Editing a nanobody against a DUF7689 domain-containing protein

The target is a DUF7689 domain-containing protein from the Terrabacteria group: MNGRLEYRKLLRFPNLENTEYEVTSEETVDYNCFAFVAGEEDCRWDPVDPDGYWPDGVPRELTLDAFIKAYQTIGYECCDNGEIEPGFQKIAIYTYNGEPQHAAIQEENGMWKSKLGDWEDIQHELKGLENPNYYGVVQQILKRPVNLLK

The binder starts as this nanobody, numbered sequentially rather than by an antibody scheme: QVQLVESGGGLVQAGGSLRLSCAASGATSRLEEVTWFRQAPGKEREFVAAVLLSDGRTTYLPSVKGRFTISRDNAKNTVYLQMSSLKPEDTAVYYCGGIVLISYISRSFKEYWGQGTQVTVSS

Predicted starting complex, target first:
């Protein structure tokens, strides 16, 4: 446990050997990475699974455009970089062969956090989870004004 | 929906070799990973070796690295654990586990387990 991923999970994340990371939760199936970056820990955002949540009026498609539109329904807009910008919350979408596979949300210290599917939450560097043969690469950053009521 | 069946266990003298097989059947098209675990009496289940089926990457428990090799035969849907230089402390029931992708977009998985095969290493 000790904040480290099990060996079998590390197979997917070659950059974690040379970047900082820490496991920050237990495993759960209650939410996925896309719900997690939306601030939700009781559902799964999934445009393909008919039981998954997806915002009304957004195409149910595994495309970057559809995912951008989905996060726009909760106030996000496209952004050019993942650097800390005071007053803004940032998320990143990772794509593999043009298809969204993962998402992460930026923390105040410039590290990122995300949910590893049915596995744990993890704190990591933005590119720490990149794998061209798994989650792919960071393809789009989005930002929204910080909501103090949240 | 996926069955995993281990075979190849047995009794072997220290320093000897043994090859375990994990045969996968059923709806294996989304089988993403095959992992060997072991459990000795009175101990917790311990990771031994894993292979990621998409690109063949492998990882090993440090104490078995260099002695054990995990490999696969995609045509037979079978994963092998070749064990060499066996020690009495390798004595355990060896389990084959598999992860099947239910939703690849959000990486939702289902885990399947075999029944285990006994490996006993005598000194």
């Amino acid at each position: 446990m000790n904040g480290r991923l099990e060996y079998r999970k590390l197979l997917r994340f070659p950059n974690l050997e040379n970047t900082e990371y820490e496991v920050t939760s237990e495993e759960t199936v209650d939410y996925n990475c896309f719900a997690f970056v939306a601030g939700e820990e009781d559902c799964r955002w999934d445009p393909v699974d008919p039981d998954g949540y997806w915002p009304d009026g957004v195409p149910r498609e595994l495309t970057l455009d559809a995912f951008i539109k989905a996060y726009q329904t909760i106030g996000y807009e496209c952004c050019d970089n993942g650097e800390i910008e005071p007053g803004f919350q940032k998320i990143a979408i990772y794509t593999y062969n043009g298809e969204p596979q993962h998402a992460a949300i930026q923390e105040e210290n410039g590290m990122w956090k995300s949910k590893l599917g049915d596995w744990e939450d993890i704190q990591h560097e933005l590119k720490g989870l990149e794998n061209p043969n798994y989650y792919g690469v960071v393809q789009q950053i989005l930002k929204r004004p910080v909501n103090l009521l949240k | 929906q996926v069955q995993l069946v281990e075979s190849g266990g047995g009794l072997v003298q220290a320093g000897g070799s043994l090859r375990l097989s994990c045969a996968a059947s059923g709806a294996t098209s989304r089988l993403e990973e095959v992992t060997w675990f072991r459990q000795a009496p009175g101990k917790e289940r311990e990771f031994v070796a894993a292979v990621l089926l998409s690109d063949g990457r492998t990882t090993y428990l440090p104490s078995v690295k260099g002695r054990f090799t995990i490999s696969r035969d995609n045509a037979k849907n079978t994963v092998y654990l070749q064990m060499s230089s066996l020690k009495p402390e390798d004595t355990a029931v060896y389990y084959c586990g598999g992860i099947v992708l239910i939703s690849y977009i959000s990486r939702s998985f289902k885990e399947y387990w075999g029944q285990g095969t006994q490996v006993t290493v005598s000194s």

All structures and effects described here are computed predictions, and none comes from an experiment.

The first variant, S108G in CDR3, is far less likely to bind than the starting design, by the model. Binder S108 forms a hydrogen bond with target D118, whereas the glycine variant cannot be placed reliably on the target. Glycine removes the hydroxyl and loosens the backbone, and either change could be responsible. Serine stays.

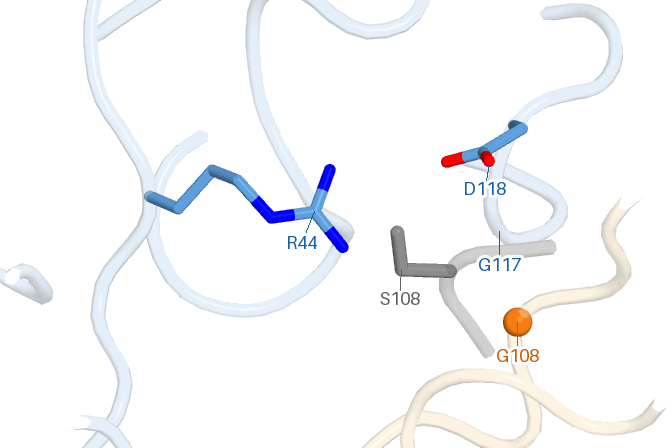
S108G near target R44, G117 and D118, with the old side chain in gray, the new residue in orange and target residues in blue. The close-ups each come from a single predicted structure, whose polar contacts are dashed; only those that persist from model to model count as bonds in the text.

I99L, also in CDR3, raises the predicted likelihood of binding and becomes the running best. Isoleucine only grazes target R8 and W119, while leucine settles against R8. Binder F37 also comes to rest on that arginine, although the backbone of binder F109 loses its hydrogen bond to target D118. Leucine is the same size as isoleucine but branches farther from the backbone, which probably suits the hydrocarbon stem of the arginine.

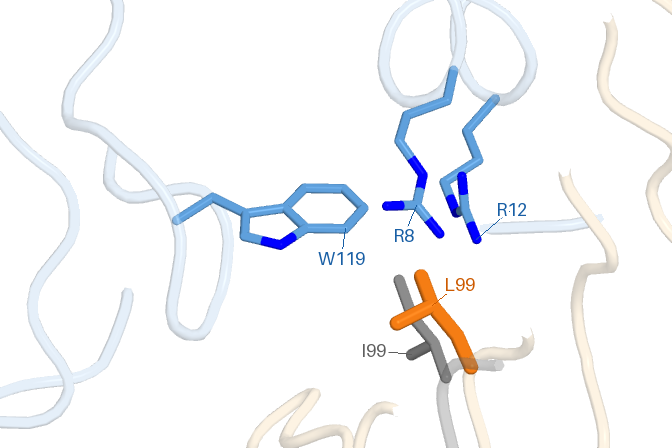
I99L with target R8, R12 and W119.

With E33D in CDR1, the model finds the design more likely to bind, and the edit is carried forward alongside I99L. Glutamate lies against target R8 and forms salt bridges with target R8 and R12. Aspartate keeps the bridges but gives up the packing, and binder F47 also loses contact with R8. The shorter acid may hold its charge between the arginines with less flexibility to surrender.

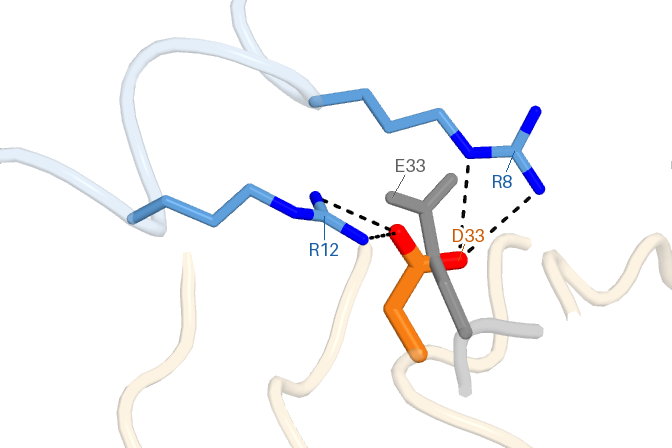
E33D with target R8 and R12.

S54I+I105F leaves the modelled chance of binding about the same, so neither edit is kept. In CDR2, binder S54 has no consistent partner, and isoleucine merely brushes target N133. In CDR3, binder I105 already sits against target F34, P47, L62 and F67; phenylalanine keeps these and adds target D46. Meanwhile, binder Y104 leaves target L62 and binder S106 loses its hydrogen bond to D46, so gains and losses may cancel.

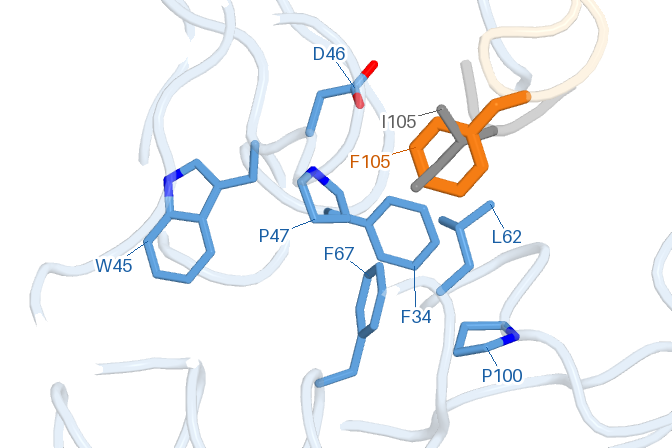
I105F among target F34, D46, P47, L62 and F67.

D33E+L52Y is much less likely to bind than the running best, according to the model. The restored glutamate touches target R8 and L11 but keeps a salt bridge only to target R12. In CDR2, tyrosine retains leucine's contacts with target L11 and R12 and adds a hydrogen bond to the backbone of target N133. Binder L99 comes away from R8. A poorer hold on that arginine may contribute, but this variant cannot separate the edits.

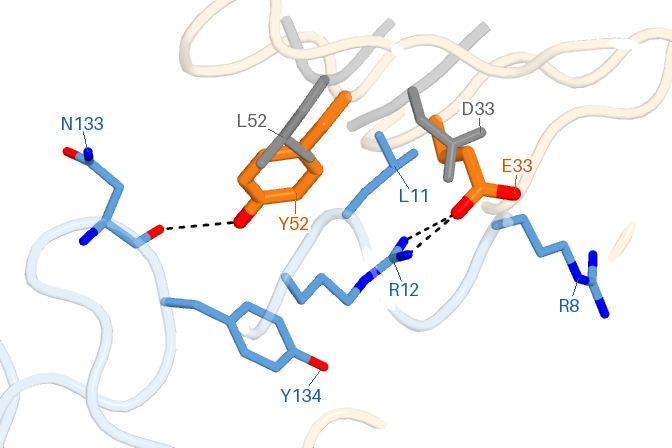
D33E+L52Y with target R8, L11, R12 and N133.

L52Y alone also makes binding far less likely in the model. Binder L52 rests against target L11 and R12, and with tyrosine there is no dependable prediction of how the proteins meet. The larger, more polar ring may fit this spot poorly. It is harmful enough by itself to be a plausible cause of the previous result, and leucine stays.

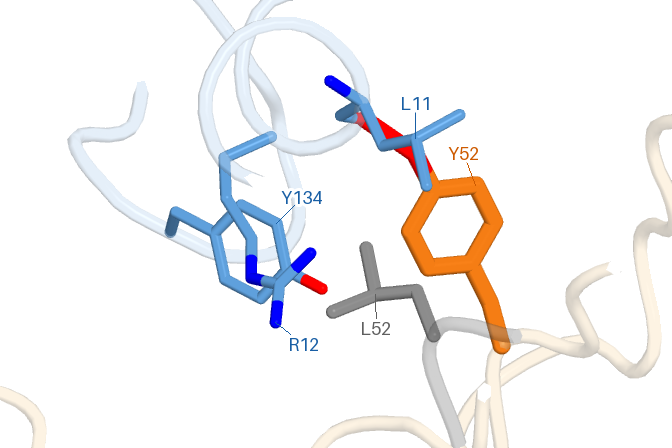
L52Y beside target L11, R12 and Y134.

The CDR3 pair S106A+R107M lowers the computed likelihood of binding and is dropped. Binder S106 hydrogen-bonds to target R44 and D46, while binder R107 bonds to target Q101 and leans on target Y135. Alanine instead touches target N32, and methionine lies among target F13, W119, Y134 and Y135. Binder E32 also loses its salt bridge to target R12, and binder Y104 its hydrogen bond to Q101. The added nonpolar contact apparently fails to repay the lost polar bonds.

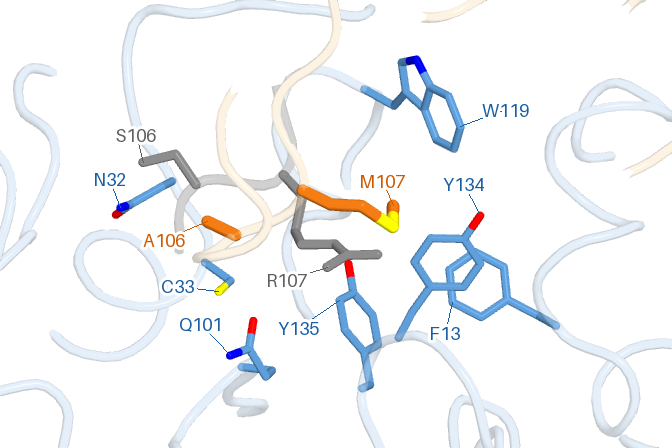
S106A+R107M with target F13, N32, Q101, W119, Y134 and Y135.

F109T is about as likely to bind as the running best, by the model, and is not adopted. The phenylalanine ring in CDR3 lies against target W119, whereas threonine hardly reaches target D118 or W119. Binder R107 gains a hydrogen bond to the backbone of target Y134, while binder Y104 and S106 lose their respective contacts with target L62 and D46. The ring seems dispensable despite being at the interface.

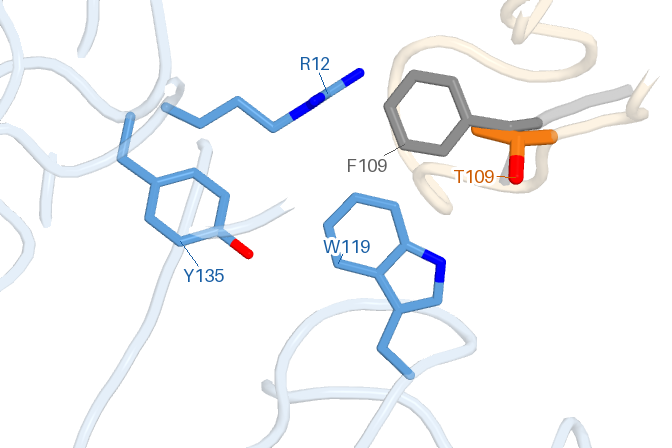
F109T near target R12, W119 and Y135.

S54I+T59L, both in CDR2, gives a design predicted to be more likely to bind, and both edits join the running best. Binder I54 only skims target Y96 and N133, where serine had no lasting contact. Leucine at binder position 59 meets target Y7 and L11 as threonine did, but offers them a larger, wholly nonpolar surface. Binder D55 now touches N133 and the backbone of binder G97 bonds to target R8, while binder S106 releases target D46. A better hydrophobic match at 59 is plausible, though T59L is not tested alone.

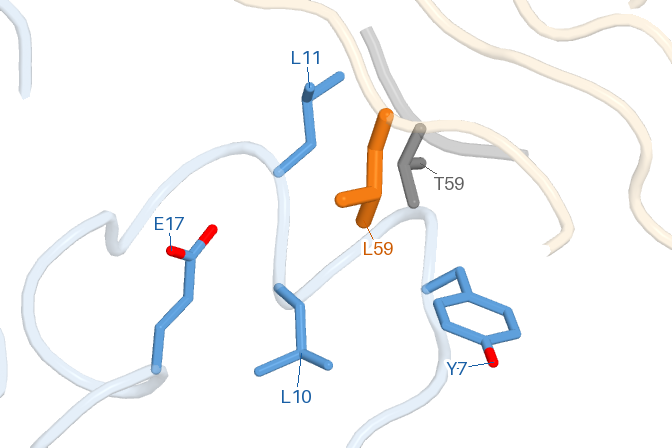
T59L with target Y7, L10, L11 and E17.

F109W makes little difference to the predicted chance of binding, and phenylalanine is retained. Tryptophan keeps the contact with target W119 and extends to target G117 and D118. Elsewhere, binder I54 reaches target Y134, binder I105 reaches target V48, and binder S106 regains target D46. Since neither threonine nor tryptophan shifts the outcome, side-chain size appears to matter little here.

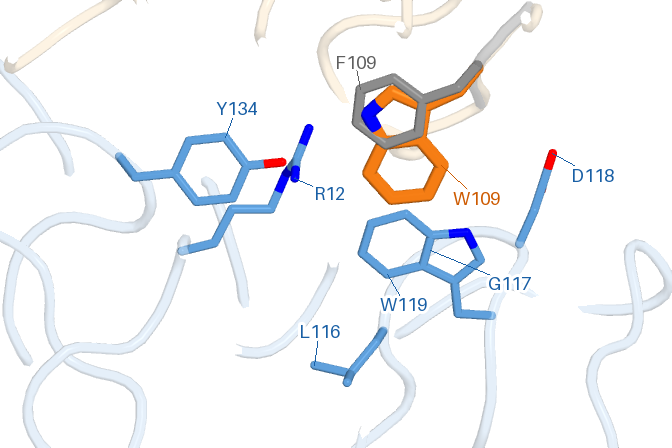
F109W with target G117, D118 and W119.

After L99V, the design is less likely to bind, by the model. In the running best, binder L99 touches both target R8 and W119, but the shorter valine reaches only R8. That arginine also loses its salt bridge with binder D33 and its hydrogen bond with binder T35, and binder L59 parts from target L11. Valine branches close to the backbone like the original isoleucine, which supports the idea that leucine's shape matters.

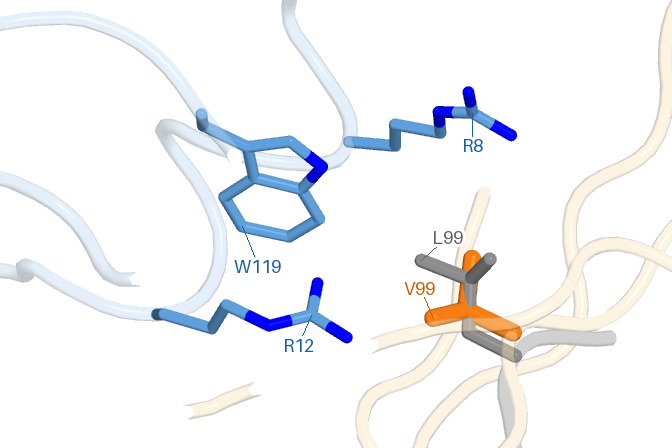
L99V with target R8, R12 and W119.

The model rates S108R about equally likely to bind, leaving the running best unchanged. Arginine replaces serine's hydrogen bond to target D118 with a salt bridge and close packing, but it also presses against the positively charged target R44. Binder E32, G97 and R107 lose contacts with target Y134, R8 and Y135, respectively. Repulsion and these losses may offset the new attraction.

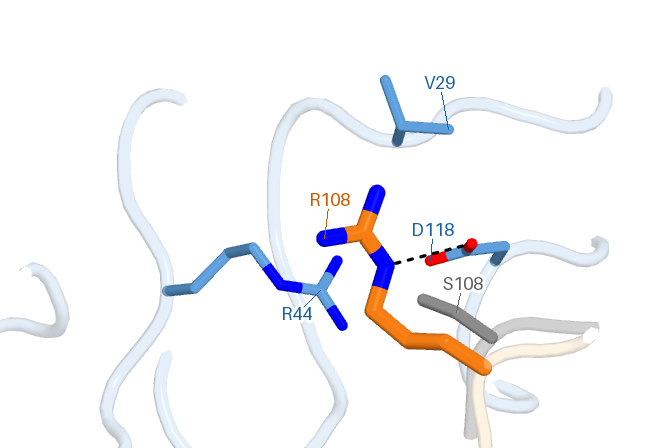
S108R with target V29, R44 and D118.

L99R+F109L sharply reduces the modelled likelihood of binding. At binder position 109, leucine touches target W119 just as phenylalanine does. At binder position 99, arginine preserves the packing against target R8 and W119 but brings a positive charge close to target R8 and R12, and the backbone bond from binder G97 to R8 disappears. Given the tolerance seen at 109, charge repulsion is the likelier cause, although neither edit is isolated.

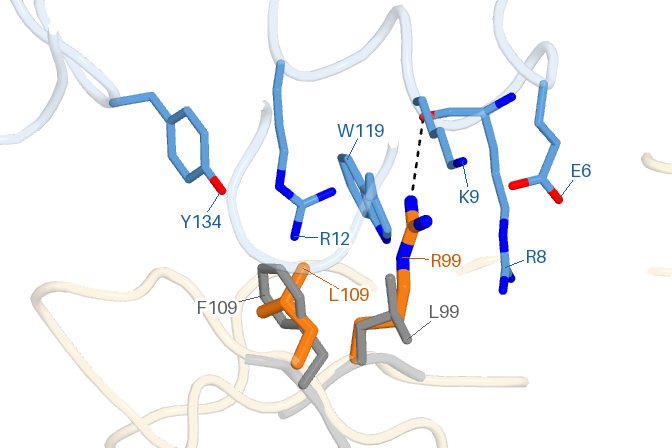
L99R+F109L with target R8, R12, W119 and Y134.

For L52I+T58W in CDR2, binding is predicted to be far less likely. Isoleucine touches target L11 and R12 as leucine does, and binder residue 58 stays at the fringe of L11 whether it is threonine or tryptophan. Hydrogen bonds from binder E32 to target Y134 and from binder G97 to target R8 are lost. The contacts at the edited positions do not explain so large a drop.

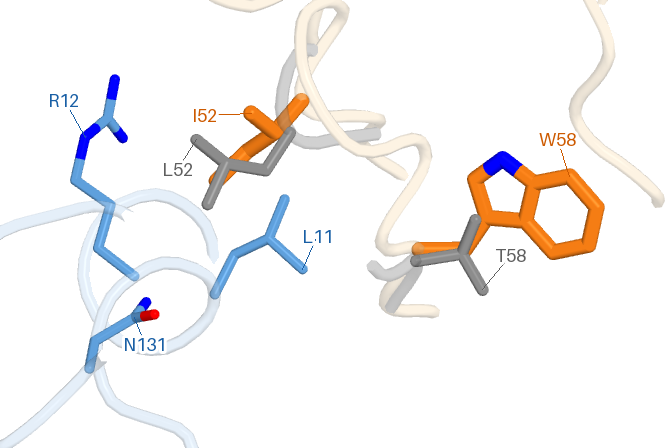
L52I+T58W near target L11, R12 and N131.

L99E is less likely to bind in the model, so leucine is again retained. Glutamate stays against target R8 and forms salt bridges with target R8 and R12, but lacks leucine's contact with target W119. Binder G97 loses its bond to R8, while binder A50 gains contact with target L11. Other binder acids already pair with these arginines, so another may not repay the cost of shedding its water and displacing a nonpolar side chain.

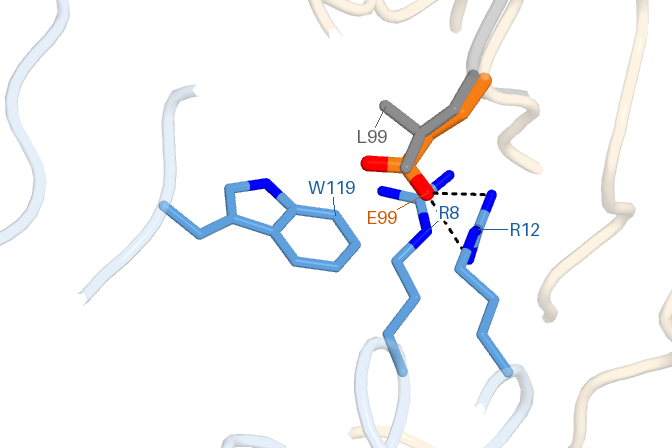
L99E with target R8, R12 and W119.

D55E+F109I makes binding less likely, by the model, and is set aside. Binder D55 touches target N133, and glutamate adds hydrogen bonds to target N131 and N133. Isoleucine at binder position 109 trades the contact with target W119 for a backbone hydrogen bond to target D118. Binder S108 loses its own bond to D118, and binder S106 now holds target R44 through its backbone instead of its side chain. This disturbance of CDR3 may outweigh the new bonds, but either edit could be responsible.

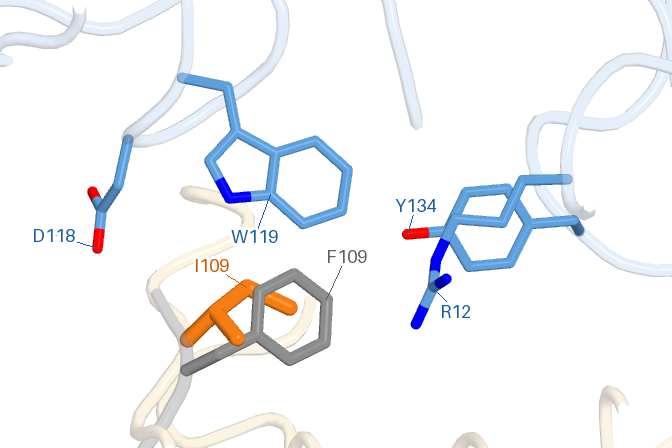
F109I with target R12, D118, W119 and Y134.

The best design overall carries E33D+S54I+T59L+I99L and is, by the model, far more likely to bind than the start, with a confidently predicted interface: QVQLVESGGGLVQAGGSLRLSCAASGATSRLEDVTWFRQAPGKEREFVAAVLLIDGRTLYLPSVKGRFTISRDNAKNTVYLQMSSLKPEDTAVYYCGGLVLISYISRSFKEYWGQGTQVTVSS

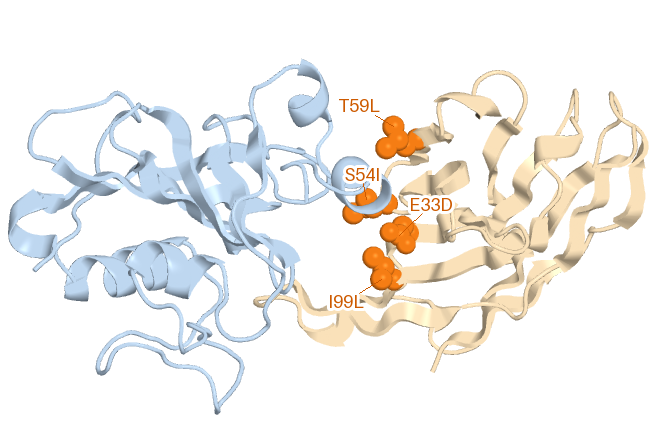
The whole final complex, with the target in pale blue, the binder in pale orange and the side chains that differ from the start as orange spheres.

The predictions favor a binder that surrounds target R8 and R12 with both acidic and nonpolar side chains. Binder E32, D33 and E111 supply the salt bridges, with aspartate preferred to glutamate at 33. Leucine at binder position 99 spans target R8 and W119 and does better than isoleucine, valine or glutamate. Nearby, binder L52 and L59 cover target L11, with L59 also meeting target Y7, although its benefit is seen only together with binder I54.

Along CDR3, the favored design places a hydrophobic residue at 105 against target F34 and L62, and polar side chains at 106, 107 and 108 toward target R44, Q101 and D118. Binder position 109 accepts threonine or tryptophan with little change. The predictions argue against glycine at binder position 108, tyrosine at 52, charge at 99, and making 106 and 107 nonpolar together. They also suggest that a new contact is worth little if it unsettles the bonds already in place.